Engineer: The target is a DUF3006 domain-containing protein from Chitinophaga, possibly just one domain of it: MEQFTLDFDLDGKGYIVVVTPQTMPDGTIYNARLEDLDIRFLPAEDGSLLPVSTTGADPRLLNAIATRILERVNAKNRGKDMGSIP

The starting nanobody, numbered sequentially along its chain, is: DVQLVESGGGLVQPGGSLRLSCAASESISSIPIIAWYRQGPGEQRELVAVIFSTGTISYADSVKGRFTISRDNAKNMVYLLMSNLRPEDTAVYYCNRRKNDPWGQGTQVTVSS

The two are predicted to dock like this:
């Protein structure tokens, strides 16, 4: 899966996040680059993404990024399938 | 406080090329992110390309392979080289450090057959 960009608002502030998927034997890791920090998201068994190396990062921002990564990934899969809408 | 001013827009034919410029009032090496956005008639503003001071570059799917973002630290400029232009690229183009209000005036690009 190729690199993609998230562009969204949270609490009136705009965020640009460049996400680089990294396929591993155990699943796909998502490396998120922001203006002032890098966040690695690991896949969990329940299908969620677990942020790591996030000292001082706002949990609401972390959740917003994780949610949008999953939405983008699901949208790409749905585009291929053409039949699924959440 | 950094000022970014867009220029270089104009009228071009489909398949043509155009280079947009984003002039910064301060050193761009100290600006973590500079991005190009566009807004077509009746459309929402969308991200087109982004360049980080760390060298990371990303493009919207609709422009990949046709547009190139670059920076010139010596001139405090960020550029968007647009190639193989299509009518759907018609929009006002904006550069911004992040998605904030207010936006600049933008520069109009019109691709007309």
């Amino acid at each position: 899966m190729e690199q993609f960009t998230l562009d969204f608002d949270l609490d009136g502030k705009g965020y640009i996040v460049v996400v680089t998927p990294q396929t591993m034997p155990d699943g796909t890791i998502y490396n998120a680059r922001l203006e002032d920090l890098d966040i690695r998201f690991l896949p969990a068994e329940d299908g969620s993404l677990l942020p790591v190396s996030t000292t001082g990062a706002d949990p609401r921002l972390l959740n917003a990024i994780a949610t949008r990564i999953l939405e983008r990934v699901n949208a790409k899969n749905r585009g291929k399938d053409m039949g699924s809408i959440p | 406080d950094v000022q970014l001013v867009e220029s270089g827009g104009g009228l071009v034919q489909p398949g043509g090329s155009l280079r947009l410029s984003c002039a910064a009032s301060e050193s761009i090496s100290s600006i973590p992110i500079i991005a190009w956005y566009r807004q077509g008639p009746g459309e929402q503003r969308e991200l087109v390309a982004v360049i980080f001071s760390t060298g990371t570059i990303s493009y919207a799917d609709s422009v990949k392979g046709r547009f190139t973002i670059s920076r010139d630290n010596a001139k405090n400029m960020v550029y968007l080289l647009m190639s193989n232009l299509r009518p759907e690229d018609t929009a006002v183009y904006y550069c911004n450090r992040r998605k904030n209000d207010p936006w600049g005036q933008g520069t109009q690009v019109t691709v007309s057959s």

Analyst: Every structure here, and every gain, loss or tie, is a computed estimate rather than a measurement.

Engineer: In the binder, A35 in CDR1 only grazes target I16, and N100 in CDR3 only grazes target G14. Would A35L/N100I outcompete the starting design?

Analyst: No, it is predicted to lose, so the starting design stays as the parent. The mutant has no reliable pose, which leaves it unclear whether either greasier side chain is responsible.

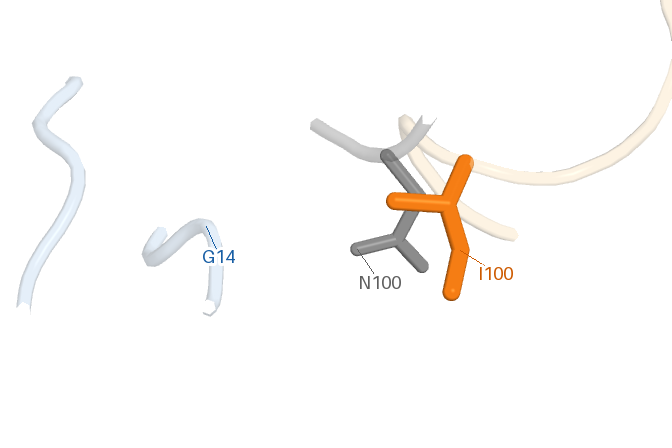
N100I beside target G14, with the old side chain gray, the new one orange and the target blue. The close-ups each come from a single predicted structure, whose polar contacts are dashed; a bond that most other predictions lack is treated as absent in the text.

Engineer: Binder S58 in CDR2 hydrogen-bonds to target T5 and rests against V18, while K99 in CDR3 brushes target D7, D9 and G14. Is S58D/K99R bad news for binding?

Analyst: No, predicted binding rises sharply, and this becomes the parent. D58 hydrogen-bonds to target Q3 and T5, including the T5 backbone, and contacts F4 and V18. R99 lies along target D7, F8 and D9, bonding to the D7 backbone. Binder R98 also escapes a like-charge encounter with target K13. Aspartate offers more hydrogen-bond acceptors than serine, and arginine more donors than lysine, so either or both may help.

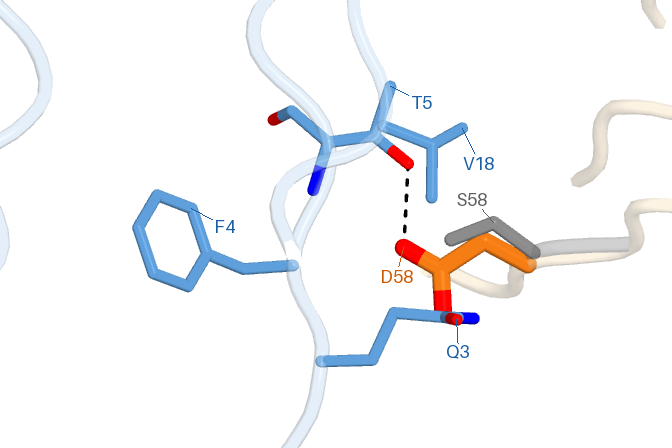
S58D with target Q3, F4, T5 and V18.

Engineer: In CDR1, P32 and I33 both sit against target E35, and I33 now reaches I16 too. Does P32L/I33F favor or disfavor binding?

Analyst: It strongly disfavors predicted binding, and no dependable pose emerges. Losing proline's rigidity may loosen the loop, or the phenyl ring may crowd the site.

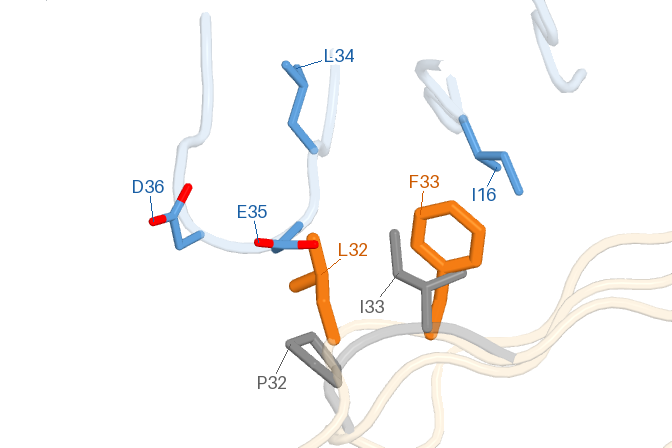
P32L/I33F laid onto the parent's pose, with target I16, L34, E35 and D36.

Engineer: P32K/D58S changes the proline beside target E35 and the aspartate bonded to target Q3 and T5. Would it beat the parent?

Analyst: No, it is expected to lose. K32 keeps the E35 contact and adds a salt bridge to target D36, but S58 gives up target Q3, F4 and the T5 backbone bond. The new charge pair may not make up for the shorter side chain at 58.

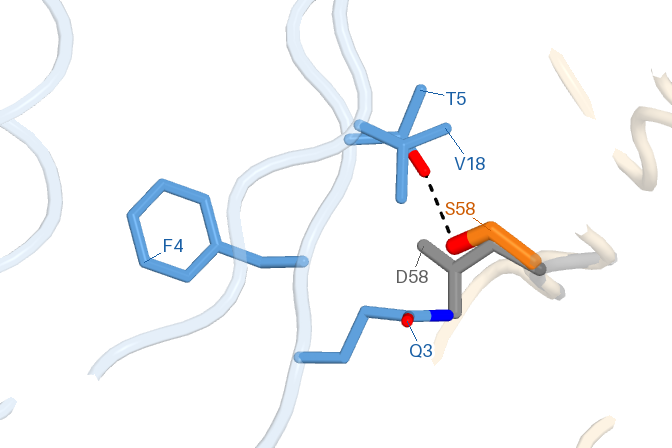
D58S with target Q3, F4, T5 and V18.

Engineer: Binder V50 in CDR2 lightly touches target T5, I16 and V18, and R99 holds the target's D7 backbone. Does V50H/R99Y spell trouble?

Analyst: Yes, modelled binding suffers badly, with no trustworthy pose. Histidine may be too large or polar beside those mostly hydrophobic residues, and tyrosine removes a positive charge next to target D7 and D9.

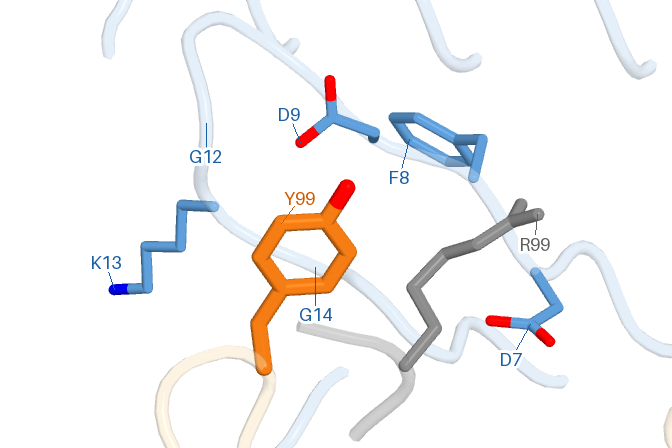
R99Y laid onto the parent's pose, with target D7, F8, D9, G12, K13 and G14.

Engineer: Binder I57 in CDR2 bonds to target Q3 through its backbone. In this parent, N100 hydrogen-bonds to target D9 and the G12 backbone and touches K13. Which way does I57L/N100L push binding?

Analyst: Downward, in the prediction. L57 keeps the backbone bond, and L100 still lies against the target loop, but without hydrogen bonds. R99 gains a salt bridge to target D9, while framework L47 leaves target D7 and I16. That polar loop probably suits an amide better than a hydrocarbon.

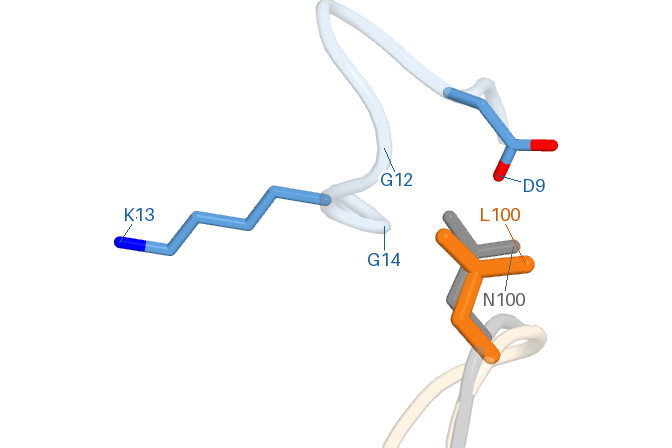
N100L with target D9, G12, K13 and G14.

Engineer: Binder D58 grips target Q3 and T5, and R98 in CDR3 touches target G14 and forms a salt bridge with E35. Would D58Y/R98S outcompete the parent?

Analyst: No, it is predicted to lose heavily, and its placement is uncertain. Serine cannot keep the charge pair, and tyrosine is a bulky substitute for aspartate, so either could be costly.

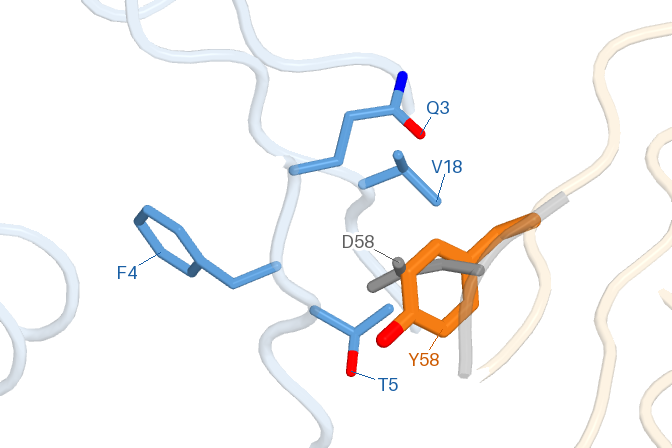
D58Y with target Q3, F4, T5 and V18.

Engineer: A35P/R99S replaces the alanine skimming target I16 and the arginine lying along target D7 to D9. Is that bad news?

Analyst: Yes, computed binding drops steeply. P35 meets target I16, but S99 makes no lasting contact, and binder R98 loses its salt bridge to target E35. Serine seems too short to replace arginine, and proline may also distort the binder's backbone.

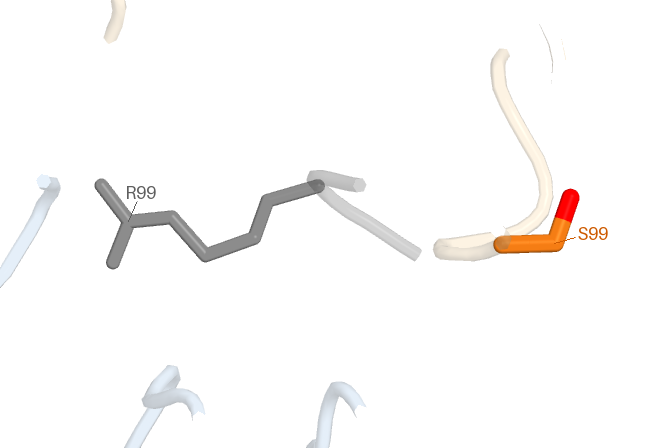
R99S with the parent laid onto the new pose and no target residue close enough to be drawn.

Engineer: Binder I33 touches target I16 and E35, and D58 bonds to target Q3 and T5. Does I33S/D58S help or hinder?

Analyst: It hinders predicted binding. S33 has no steady partner, and S58 retains only its T5 hydrogen bond and V18 contact on the target. Both serines appear too small to cover what their predecessors did.

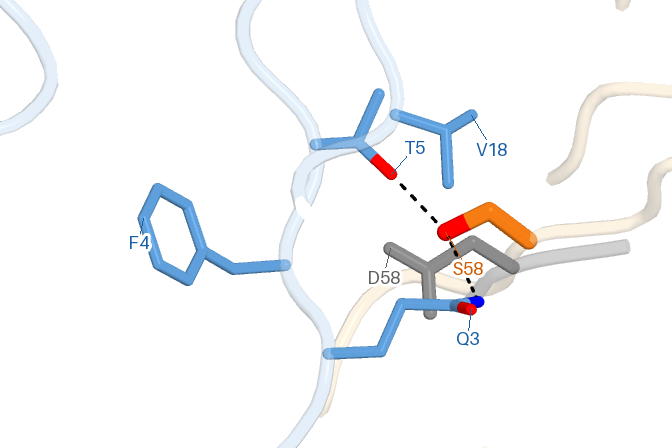
D58S with target Q3, F4, T5 and V18.

Engineer: P32H/V50Q changes the proline against target E35 and the valine near target T5, I16 and V18. Would it displace the parent?

Analyst: No, it is expected to fall far behind, and no convincing pose forms. As with histidine at 50, a larger polar side chain may sit badly near target I16 and V18, although the lost proline could matter too.

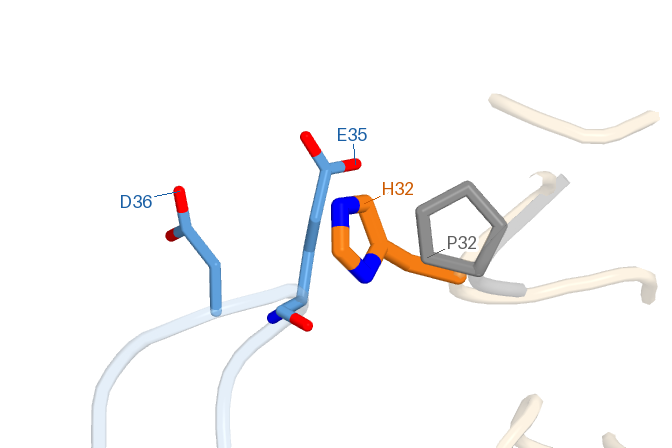
P32H laid onto the parent's pose, with target E35 and D36.

Engineer: Binder I57 and D58 both bond to target Q3, and D58 also to T5. Does binding suffer with I57S/D58N?

Analyst: Yes, modelled binding falls. S57 keeps the backbone bond, and N58 still bonds to target Q3 and T5, but loses F4 and the T5 backbone. Binder L47 and T56 shed contacts too. Isoleucine may help support CDR2, though the two changes cannot be separated here.

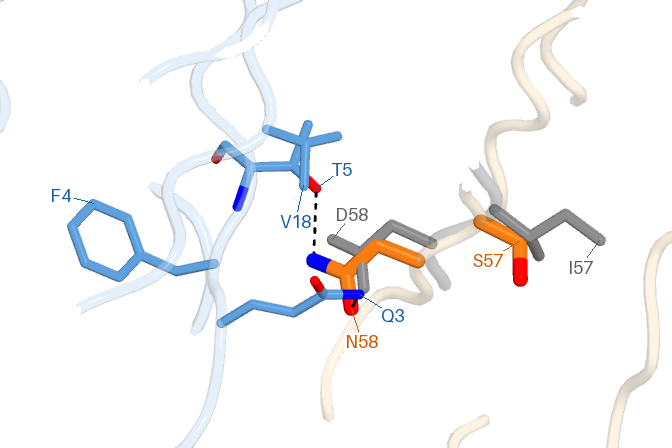
I57S/D58N with target Q3, F4, T5 and V18.

Engineer: D58S/N100Y alters the aspartate at target Q3 and T5 and the asparagine bonded to target D9 and G12. Does it favor or disfavor binding?

Analyst: It strongly disfavors binding in the model. S58 again loses target Q3 and F4, while Y100 leans on target G12 and K13 without hydrogen bonds. Binder I33 and L47 both leave target I16. Weakening polar anchors in separate loops plausibly loosens the whole fit.

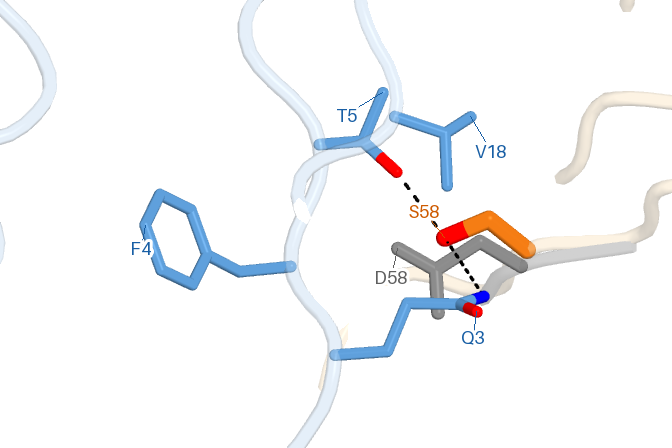
D58S with target Q3, F4, T5 and V18.

Engineer: Binder F52 in CDR2 covers target V18, R33 and L34, and D58 holds target Q3 and T5. Would F52M/D58N outcompete the parent?

Analyst: Plausibly not; they are predicted to be evenly matched, so the parent stays. M52 covers the same residues, and N58 keeps hydrogen bonds to target Q3 and T5. Position 52 seems to need hydrophobic bulk more than a ring, and 58 may not need a charge. That casts suspicion on I57S in the earlier pairing.

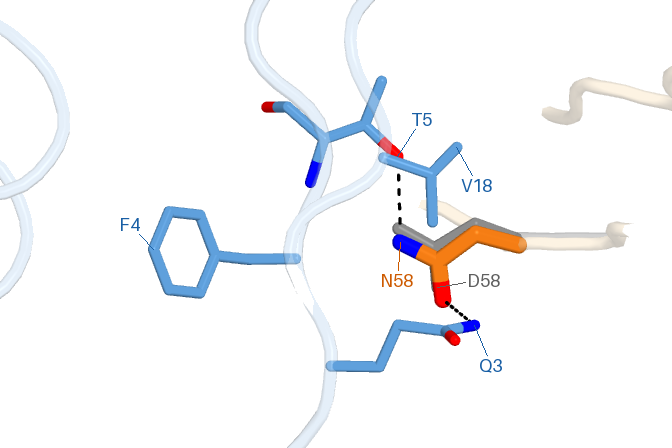
D58N with target Q3, F4, T5 and V18.

Engineer: V50I/I57F changes the valine brushing target T5, I16 and V18 and the isoleucine whose backbone meets target Q3. Is it bad news for binding?

Analyst: Yes, predicted binding suffers greatly. I50 presses more fully against target I16 and V18, and F57 keeps the backbone bond, but binder L47 loses target I16 and D58 loses V18. The added bulk may push neighbors aside, though the contacts hardly explain so large a drop.

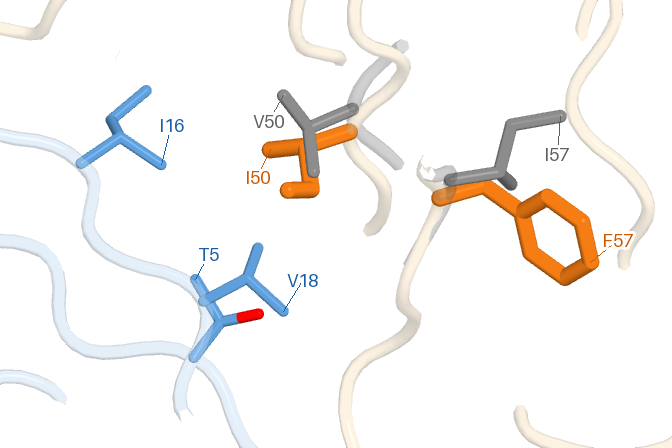
V50I/I57F with target T5, I16 and V18.

Engineer: In CDR2, T54 has no steady partner, while T56 touches target V18 and R33 and hydrogen-bonds to R33. What does T54D/T56I do for binding?

Analyst: It favors predicted binding, and this mutant becomes the parent. D54 forms a salt bridge with target R33. I56 gives up the hydrogen bond but still lies against V18 and R33. The pair plausibly divides the work, with an acid for the arginine's charged tip and a hydrophobe for its stem and the nearby valine.

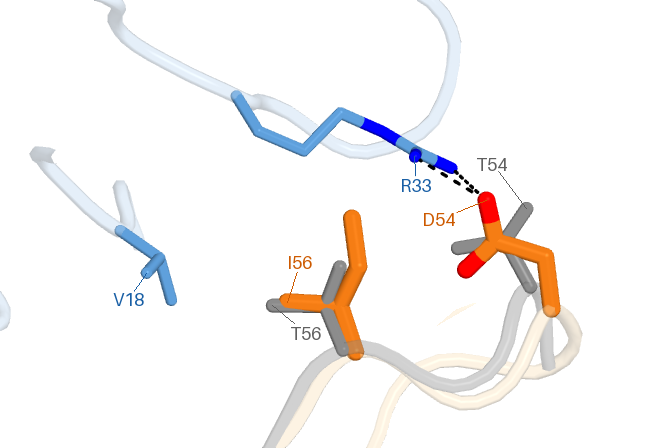
T54D/T56I with target V18 and R33.

Engineer: Binder I33 sits against target I16 and E35, and R97 in CDR3 just reaches I16. Would I33V/R97L beat this parent?

Analyst: No, it is expected to lose by a wide margin. V33 only skims target I16, and L97 makes no steady contact. Binder R98 trades target E35 for salt bridges with D7 and D9, and framework K64 loses its bridge to target E2. This suggests a shifted fit that the new charge pairs do not rescue.

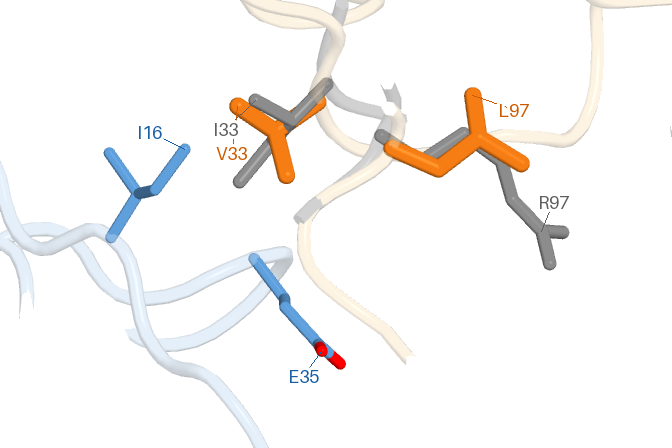
I33V/R97L with target I16 and E35.

Engineer: I33V/D58Y changes that same isoleucine along with the aspartate bonded to target Q3 and T5. Does that mean trouble?

Analyst: Yes, computed binding falls sharply. V33 merely brushes target E35. Y58 covers target Q3, F4, T5 and V18 without hydrogen bonds, and binder I57 loses its backbone bond to Q3. The ring may pry CDR2 away while the shorter valine weakens CDR1's hold.

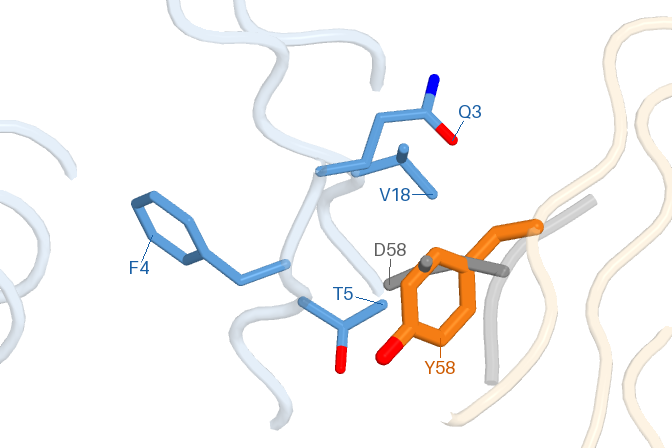
D58Y with target Q3, F4, T5 and V18.

Engineer: Binder I56 rests on target V18 and R33, and D58 bonds to target Q3 and T5. Does I56R/D58L favor or disfavor binding?

Analyst: It heavily disfavors predicted binding, and no reliable pose is found. The new arginine could repel target R33, and leucine's side chain cannot supply aspartate's hydrogen bonds.

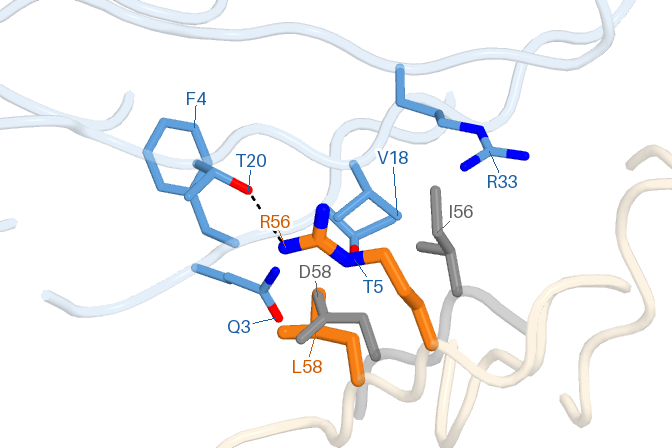
I56R/D58L with target Q3, F4, T5, V18, T20 and R33.

Engineer: Which design comes out best overall?

Analyst: The one carrying T54D/T56I/S58D/K99R, which is predicted to bind far better than the start, with a confidently modelled interface: DVQLVESGGGLVQPGGSLRLSCAASESISSIPIIAWYRQGPGEQRELVAVIFSDGIIDYADSVKGRFTISRDNAKNMVYLLMSNLRPEDTAVYYCNRRRNDPWGQGTQVTVSS

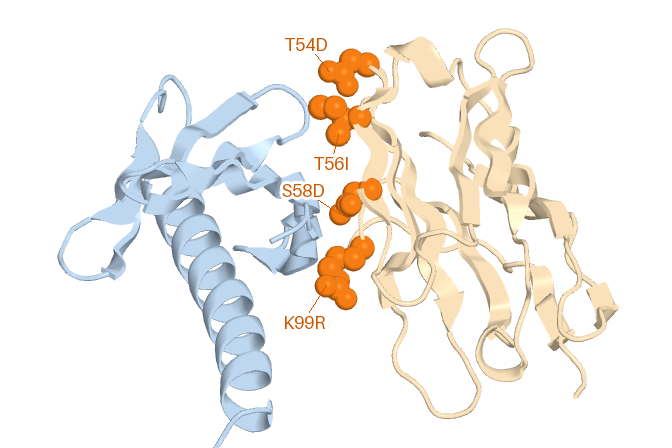
The final complex, with the target pale blue, the binder pale orange and the side chains that differ from the start as orange spheres.

Engineer: So what does this target want from a binder?

Analyst: The predictions favor polar anchors around a hydrophobic center. On the binder, 58 wants a compact hydrogen-bonding side chain for target Q3 and T5: aspartate, or possibly asparagine. R99 and N100 suit the target stretch from D7 to G14, while D54 and R98 pair with target R33 and E35.

Target I16 and V18 form the center, covered by binder I33, L47, V50, I56 and phenylalanine or perhaps methionine at 52. The binder's framework adds Y37 against target D7, D61 against K76 and K64 against E2.

The predictions argue against serine, tyrosine or leucine at 58, hydrophobic or aromatic replacements at 100, shortening 33 or 99, enlarging 50, and a positive charge at 56. They also favor leaving P32, A35, I57 and R97 alone. All the changes come in pairs, so these single-position preferences remain inferences.